The target is a SpoVT-AbrB domain-containing protein from the DPANN group.

Target sequence: MSYESLESLECLLAISDDKGRVVIPSNIRKPLDIVSGSFVELTYLKVENRNEQAQLLPLKESNHLDTQGRFQTSSNTRKYLGLKKGAYFVAVVKKYV

Starting antibody Fv, numbered sequentially along each chain: VH: QVQLQESGPGLVAPSQSLSITCTVSGFSLTSYHVNWVRQPPGKGLEWLGMITKKGKLSYNSALKSRLSISKDNSKSQVFLKMNSLHTDDTARYYCARSKNYYLAYWGQGTTLTVSS VL: DIVLTQSPASLSASVGETVTITCRASGNINLLLAWYQQKQGKSPQLLVYSAFRLADGVPSRFSGSGSGTQYSLKINSLQPEDFGSYYCQHYGGSPSTFGGGTKLEIK

In silico complex, binder last:
């Protein structure tokens, strides 16, 4: 194990529409070389801000970005994490190679 | 163990060029990014640029016309070149390793003095 | 380019006190913020990444918080070894930028 295969960014993302799509911001897309159609993995991390403790929920989901560069989350994932339009969540973003 | 060490000329005249070498050990330049950061005496940190593990370059916008970063993966060396030096370029120059873009490992730094 | 404004520029405090240092970004940086400590004559050392995660070996009296454009580093129960300079950094963007620094001095 002399090297790591993938770089990633842990960041705050938001559910941007009623269909549960996520826009990946440019300060994440550019360093990871993410474009429309890229195969992206999100590792979801639930952050509970009320008592300022973070709980890590290492749920992973992979998808191709659509033609507008959006990631489609699954409805089961959103239901499990309690995410709806406008909700923020912490995720680790990787471009799958 | 991870180490980075900067070496440079120490003293350079204005209008000349700077060349500083970062020699790394304990990791491969094909697996990690290397950043350059400088600190003028008594002042704060200024990010200069980065070369990624795959060789992609990013530079400080105000300085990019004078900066060049390159590396030799087989020699475990990263190079910083800066042209058209001014006395304001007097600083301690650091190289630092990142993978996820924050700077977890730093060299000791090397001092460059630009003086006529 | 993201500009980071740190406040205060300098701060005096006694051992045992709690202090908070702030970092304001000129735009949303999505938790892509690190904090560094620099002791006199030494290289900077990573304290916090992802705005809230402590780097390995950093004492739990340090904590980071914030979102969007407003971020803070809190140091509970100051120890003699905590005096020095503190810098925030926006990473992941191009270019990366540092805040202007906060010098923490013993009262």

All structures and binding effects here are model predictions, and experiments might show something different.

## Round 1: light-chain L32K

Light-chain L32, in CDR-L1, packs against target L9, C11 and N27. Against the target, L32K makes for a much worse predicted binder, and the starting design remains the parent, the design on which the next mutation is made. The variant has no reliable modelled pose. Lysine probably brings a charge into a largely nonpolar patch, where shedding its surrounding water is costly.

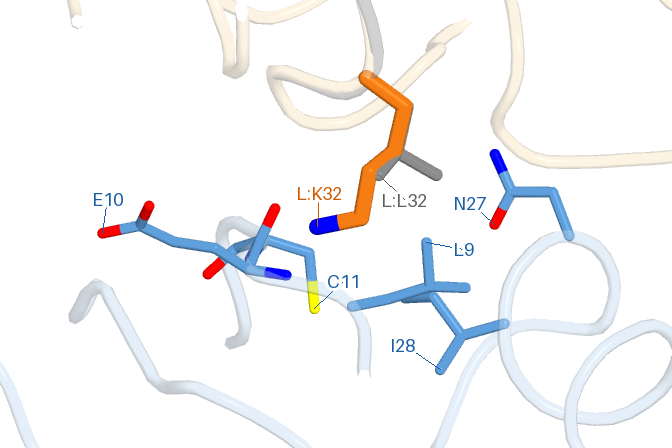
Light-chain L32K, laid onto the parent's pose near target L9, C11 and N27, with the old side chain gray, the new one orange and target residues blue. Only one of the repeated predictions is pictured each time, with dashes for its possible hydrogen bonds; the text follows the consensus of the predictions, so the two can differ.

## Round 2: light-chain Y49I

Light-chain Y49 is a framework residue with no consistent target contact. With Y49I, predicted affinity falls sharply, and the tyrosine stays. No convincing complex emerges, which direct contacts cannot explain. The ring may support the adjoining CDR-L2, where light-chain S50 and R53 hold target E10.

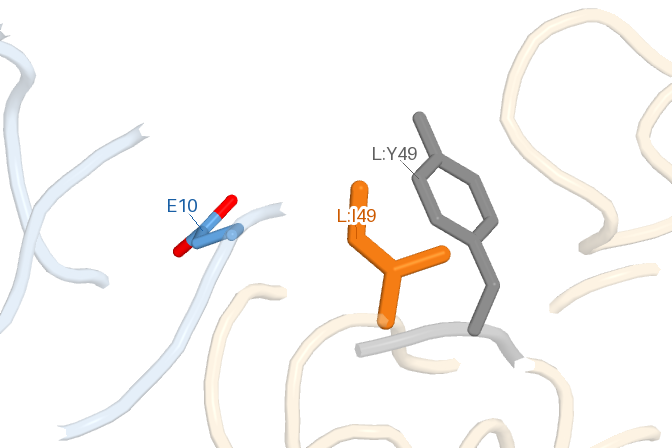
Light-chain Y49I, shown with target E10.

## Round 3: heavy-chain Y101T

Heavy-chain Y101, in CDR-H3, packs against target E7, L9 and P31, and hydrogen-bonds to E7 and the backbone of P31. Introducing Y101T greatly decreases predicted affinity, so the parent stands. The model cannot place the variant with confidence. Threonine keeps a hydroxyl but is probably too short to span the surface that the ring covers.

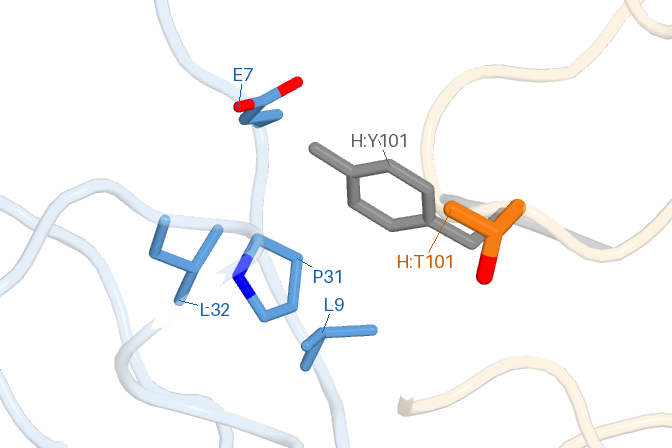
Heavy-chain Y101T, laid onto the parent's pose beside target E7, L9, P31 and L32.

## Round 4: heavy-chain S31L + light-chain G93K

Heavy-chain S31, in CDR-H1, has no lasting target contact, while light-chain G93, in CDR-L3, only grazes target N27. Together, S31L + G93K make for a much worse predicted binder, and neither is kept. The pose becomes uncertain. Lysine might crowd target N27, or leucine might disturb CDR-H1, but the paired change leaves the cause unresolved.

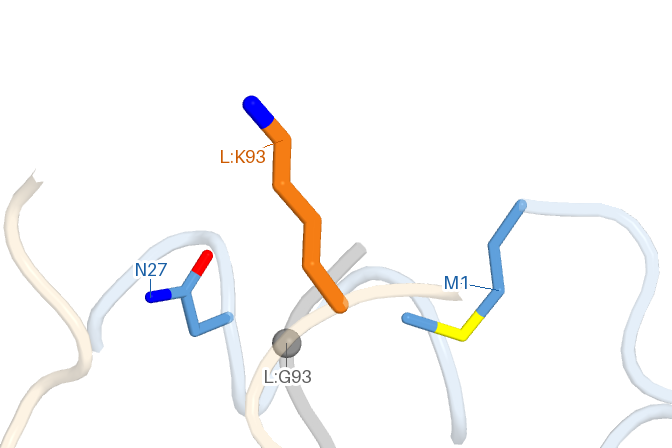
Light-chain G93K, shown with target M1 and N27.

## Round 5: heavy-chain K53H

Heavy-chain K53, in CDR-H2, brushes target E4, S5 and E7. When the binder takes on K53H, its predicted affinity rises, and the variant becomes the parent. The histidine hydrogen-bonds to target E7. Lysine might seem the natural partner for this acidic stretch, but a shorter, less flexible side chain that makes a defined bond appears to be worth more than a loosely placed charge.

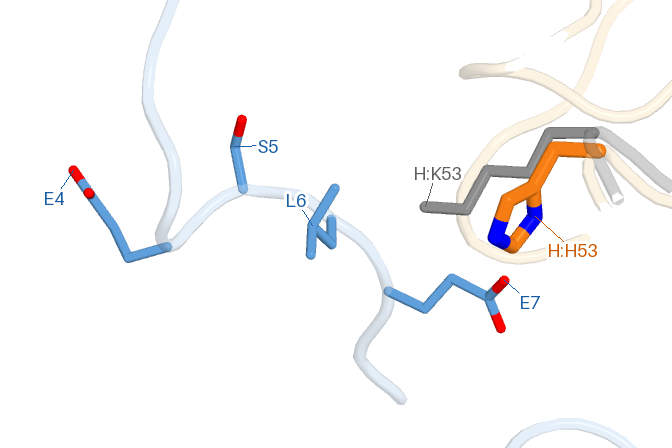
Heavy-chain K53H beside target E4, S5, L6 and E7.

## Round 6: heavy-chain Y101E

Heavy-chain Y101 still lies against target E7, L9 and P31, with hydrogen bonds to E7 and the P31 backbone. Introducing Y101E lowers predicted affinity steeply, and the mutation is dropped. No dependable pose is found. Like threonine, glutamate lacks the ring, and it probably adds repulsion from target E7 while offering little to the nonpolar L9 and P31.

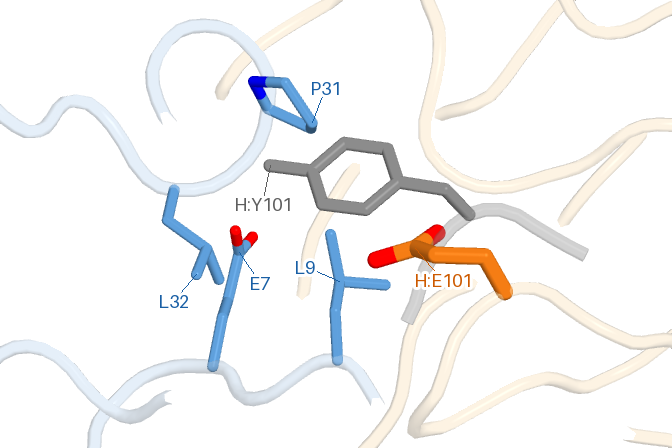
Heavy-chain Y101E near target E7, L9, P31 and L32.

## Round 7: heavy-chain K99S

Heavy-chain K99, in CDR-H3, packs against target S5. K99S makes for a worse predicted binder, so the lysine is retained.

Serine only skims target E4, S5 and L6, and contacts shift around it. Heavy-chain H53 now packs on target L6, heavy-chain N100 bonds to the target S5 backbone, and light-chain N30 packs on target P25. However, heavy-chain N100 stops packing on target S8, and heavy-chain Y101 loses both its packing and its hydrogen bond with target E7. The long lysine may help keep this target loop aligned with CDR-H3.

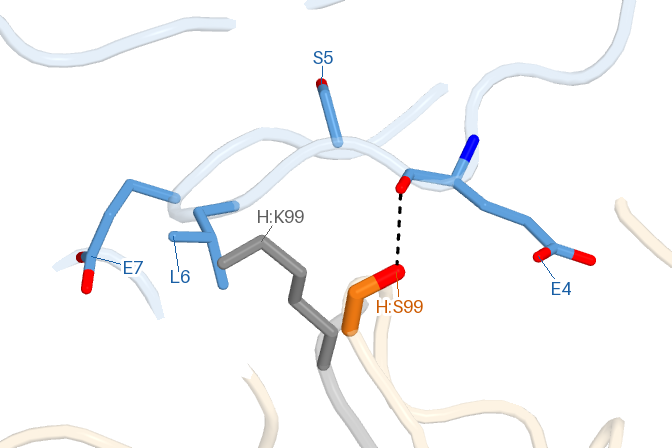
Heavy-chain K99S alongside target E4, S5, L6 and E7.

## Round 8: heavy-chain Y101F

Heavy-chain Y101 combines ring packing on target E7, L9 and P31 with hydrogen bonds to E7 and the P31 backbone. Y101F removes just the hydroxyl, and predicted affinity rises. This variant, which also carries heavy-chain H53, is the new parent.

Phenylalanine keeps all the packing and neither hydrogen bond. The ring therefore seems to be what matters, consistent with the results for threonine and glutamate. A partly buried hydroxyl may not earn back the cost of leaving water.

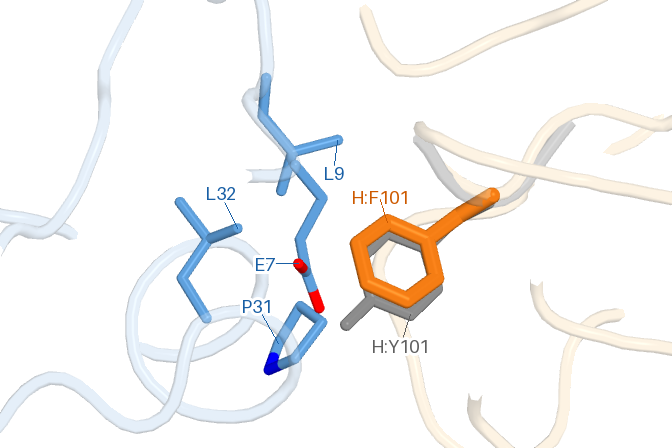
Heavy-chain Y101F against target E7, L9, P31 and L32.

## Round 9: light-chain N30A

Light-chain N30, in CDR-L1, pairs backbone to backbone with target L12, and also hydrogen-bonds to that residue's backbone and to target N27. Introducing N30A greatly decreases predicted affinity, and the parent is unchanged. The variant has no well-defined pose. Alanine can still offer backbone bonds, so the likely loss is the side-chain amide, which helps fasten the loop to the target strand.

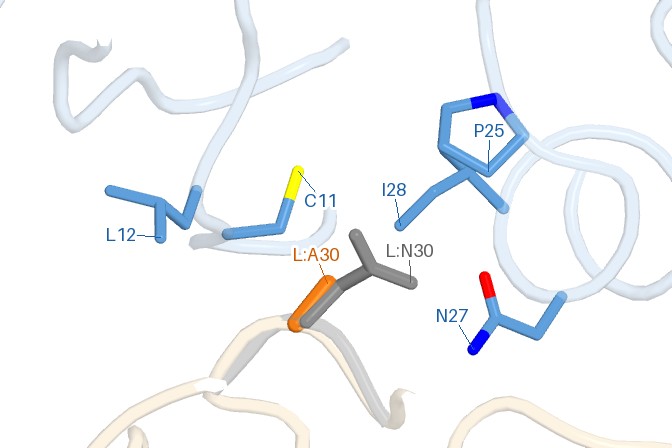
Light-chain N30A among target C11, L12, P25, N27 and I28.

## Round 10: heavy-chain F101M

Heavy-chain F101 rests on target E7, L9 and P31. Against the target, F101M makes for a far poorer predicted binder, and phenylalanine stays. The model settles on no trustworthy complex. Methionine is nonpolar and fairly large, so hydrophobicity alone seems insufficient. A flat, rigid ring probably fits against target P31 and L9 in a way that a flexible chain cannot.

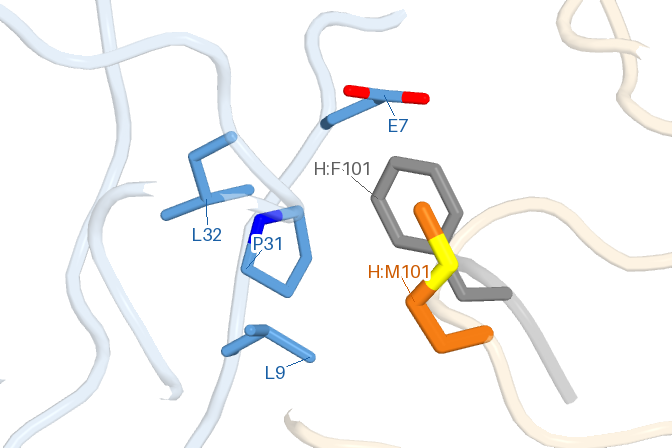
Heavy-chain F101M with target E7, L9, P31 and L32.

## Round 11: light-chain L32N

Light-chain L32 packs on target L9, C11 and N27. The binder is modified with L32N, and its predicted affinity falls, so the mutation is not kept.

Asparagine makes only glancing contact with target L9, E10, N27 and I28. Light-chain N28 gains a backbone hydrogen bond to target N27, but light-chain N30 loses its bond to that residue and its backbone pairing with target L12. Asparagine is close to leucine in size, which points to polarity as the problem, as with lysine.

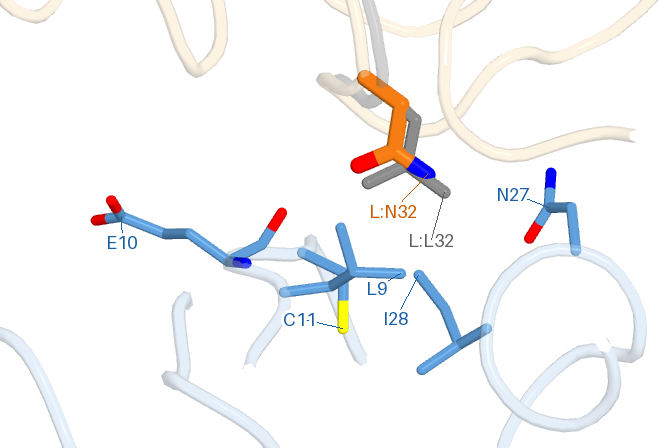
Light-chain L32N near target L9, E10, C11, N27 and I28.

## Round 12: light-chain G92S

Light-chain G92, in CDR-L3, lightly touches target N27 and P31. Introducing G92S increases predicted affinity, and the variant takes over as parent. Serine hydrogen-bonds to target N27, while light-chain L32 stops packing on that residue. A small polar side chain apparently fits beside the target helix, and its new bond may outweigh the lost packing.

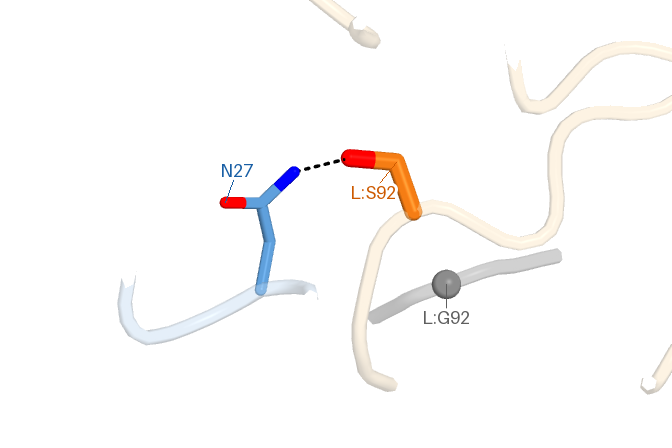
Light-chain G92S next to target N27.

## Round 13: light-chain S92W

Light-chain S92 holds a hydrogen bond to target N27. S92W makes for a much worse predicted binder, and serine is kept for the next round.

Tryptophan packs on target P25, N27 and I28, and light-chain F52 picks up a contact with target A54. Yet the serine's hydrogen bond is gone, as is the one from light-chain N30 to target N27. The bulky ring probably disrupts the polar arrangement around N27, and added packing does not compensate.

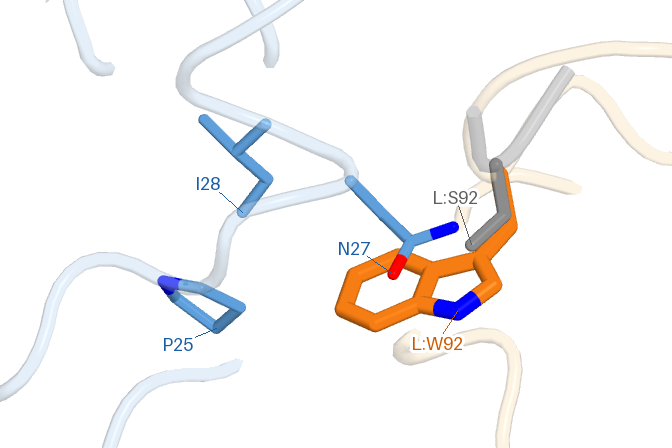
Light-chain S92W against target P25, N27 and I28.

## Round 14: light-chain L32F

In the current parent, light-chain L32 packs on target L9 and C11. With L32F, predicted affinity drops steeply, and the parent stands. No credible pose remains. Phenylalanine preserves the nonpolar character that lysine and asparagine lack, so the likely trouble is size or shape: the site seems too tight for a ring.

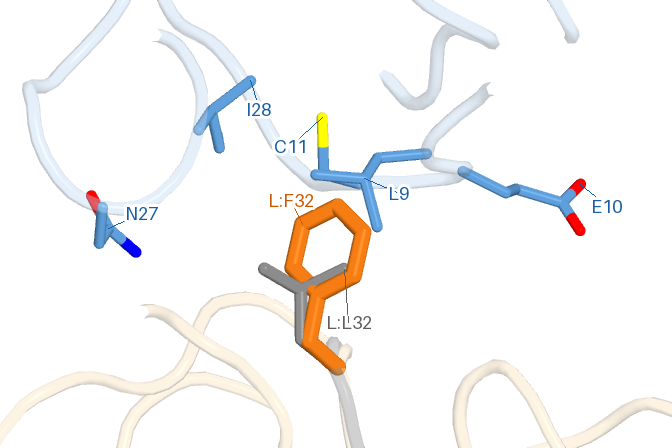
Light-chain L32F, laid onto the parent's pose near target L9, C11 and N27.

## Round 15: heavy-chain F101W

Heavy-chain F101 covers target E7, L9 and P31. Introducing F101W sharply decreases predicted affinity, and the mutation is discarded. The variant's placement is unreliable. Tryptophan is aromatic, but its fused rings probably overfill the site. Of the residues tried here, only the six-membered rings of tyrosine and phenylalanine support a confident complex.

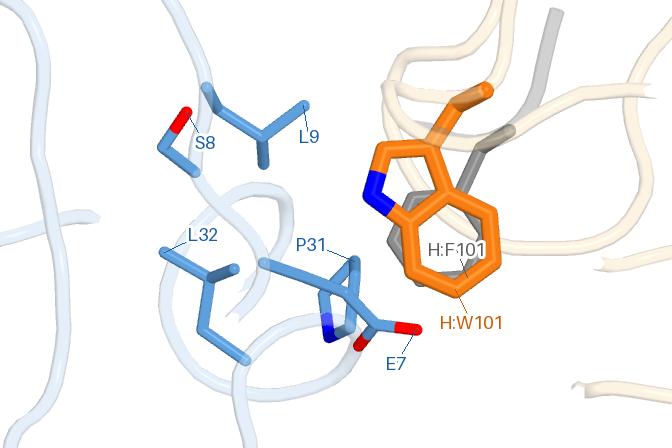
Heavy-chain F101W beside target E7, S8, L9, P31 and L32.

## Round 16: heavy-chain K54I

In this parent, heavy-chain K54, in CDR-H2, forms a salt bridge with target D33. Against the target, K54I makes for a much worse predicted binder, so the lysine stays. Isoleucine finds no stable target contact. The likely cost is the lost charge pairing, since a short nonpolar side chain has little to offer an aspartate.

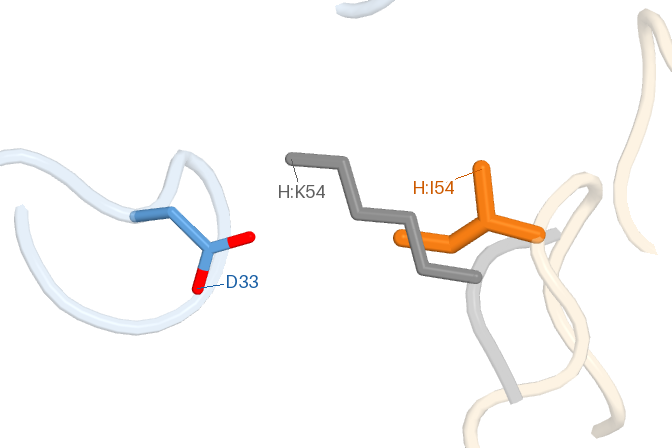
Heavy-chain K54I, shown with target D33.

## Round 17: light-chain L32V + S92G

Light-chain L32 packs on target L9 and C11, and light-chain S92 hydrogen-bonds to target N27. With L32V + S92G, predicted affinity rises, and both mutations are kept.

Valine only lightly touches target L9, E10, C11 and I28, and glycine grazes target N27 and P31. New packing appears elsewhere: heavy-chain K56 on target D33, heavy-chain F101 on target L32, and light-chain H90 on target N27. Smaller side chains may let the two proteins settle closer together.

The gain over the parent belongs to the pair. However, S92G restores the original glycine, so this variant differs from the round 8 design only by L32V. Its higher standing suggests that valine is favored over leucine when light-chain position 92 is glycine.

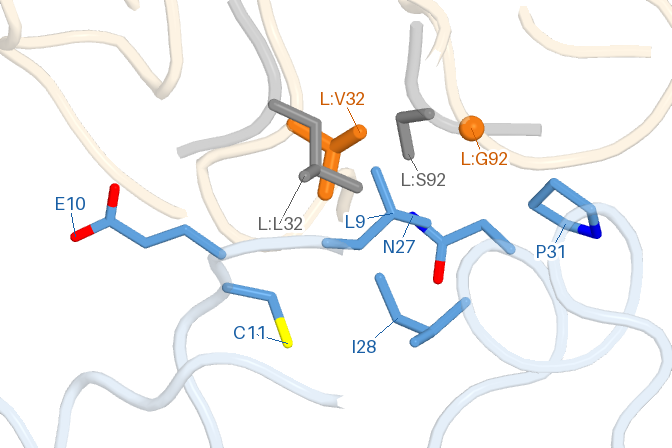
Light-chain L32V + S92G among target L9, E10, C11, N27, I28 and P31.

## The resulting design

The round 17 variant is the best overall. It carries heavy-chain K53H + Y101F and light-chain L32V, has a confidently modelled interface, and is predicted to bind far better than the starting design.

Final sequence: VH: QVQLQESGPGLVAPSQSLSITCTVSGFSLTSYHVNWVRQPPGKGLEWLGMITHKGKLSYNSALKSRLSISKDNSKSQVFLKMNSLHTDDTARYYCARSKNFYLAYWGQGTTLTVSS VL: DIVLTQSPASLSASVGETVTITCRASGNINLVLAWYQQKQGKSPQLLVYSAFRLADGVPSRFSGSGSGTQYSLKINSLQPEDFGSYYCQHYGGSPSTFGGGTKLEIK

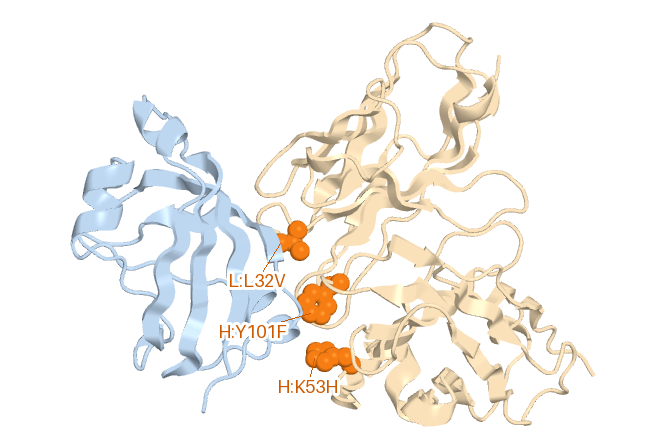
The whole final complex, with the target pale blue, the binder pale orange and the side chains that differ from the start as orange spheres.

## What this target wants

The predictions favor a phenylalanine at heavy-chain 101, packed against target E7, L9, P31 and L32. Beside it, heavy-chain N100 holds target S8, and light-chain Y91 adds packing on target L9.

Along the target strand, light-chain N30 hydrogen-bonds to the backbone of L12, and light-chain L31 packs on the same residue. Light-chain 32 does best with a compact aliphatic side chain. Target N27 is held by backbone bonds from light-chain I29 and G93 and by packing from light-chain H90, with a small residue, glycine or serine, favored at light-chain 92.

The target's acidic residues call for well-placed partners: light-chain S50 and R53 for E10, and heavy-chain K56 for D33. Histidine is favored at heavy-chain 53, although its bond to target E7 is not a steady feature of the final model. Heavy-chain K54 and K99 and light-chain Y49 also appear worth keeping, though they are not among the final steady contacts either.

The predictions disfavor nonaromatic or oversized residues at heavy-chain 101, polar, charged or aromatic residues at light-chain 32, bulk at light-chain 92, and loss of the amide at light-chain 30. Overall, they favor a close fit of shape and polarity over simply adding hydrogen bonds or nonpolar surface.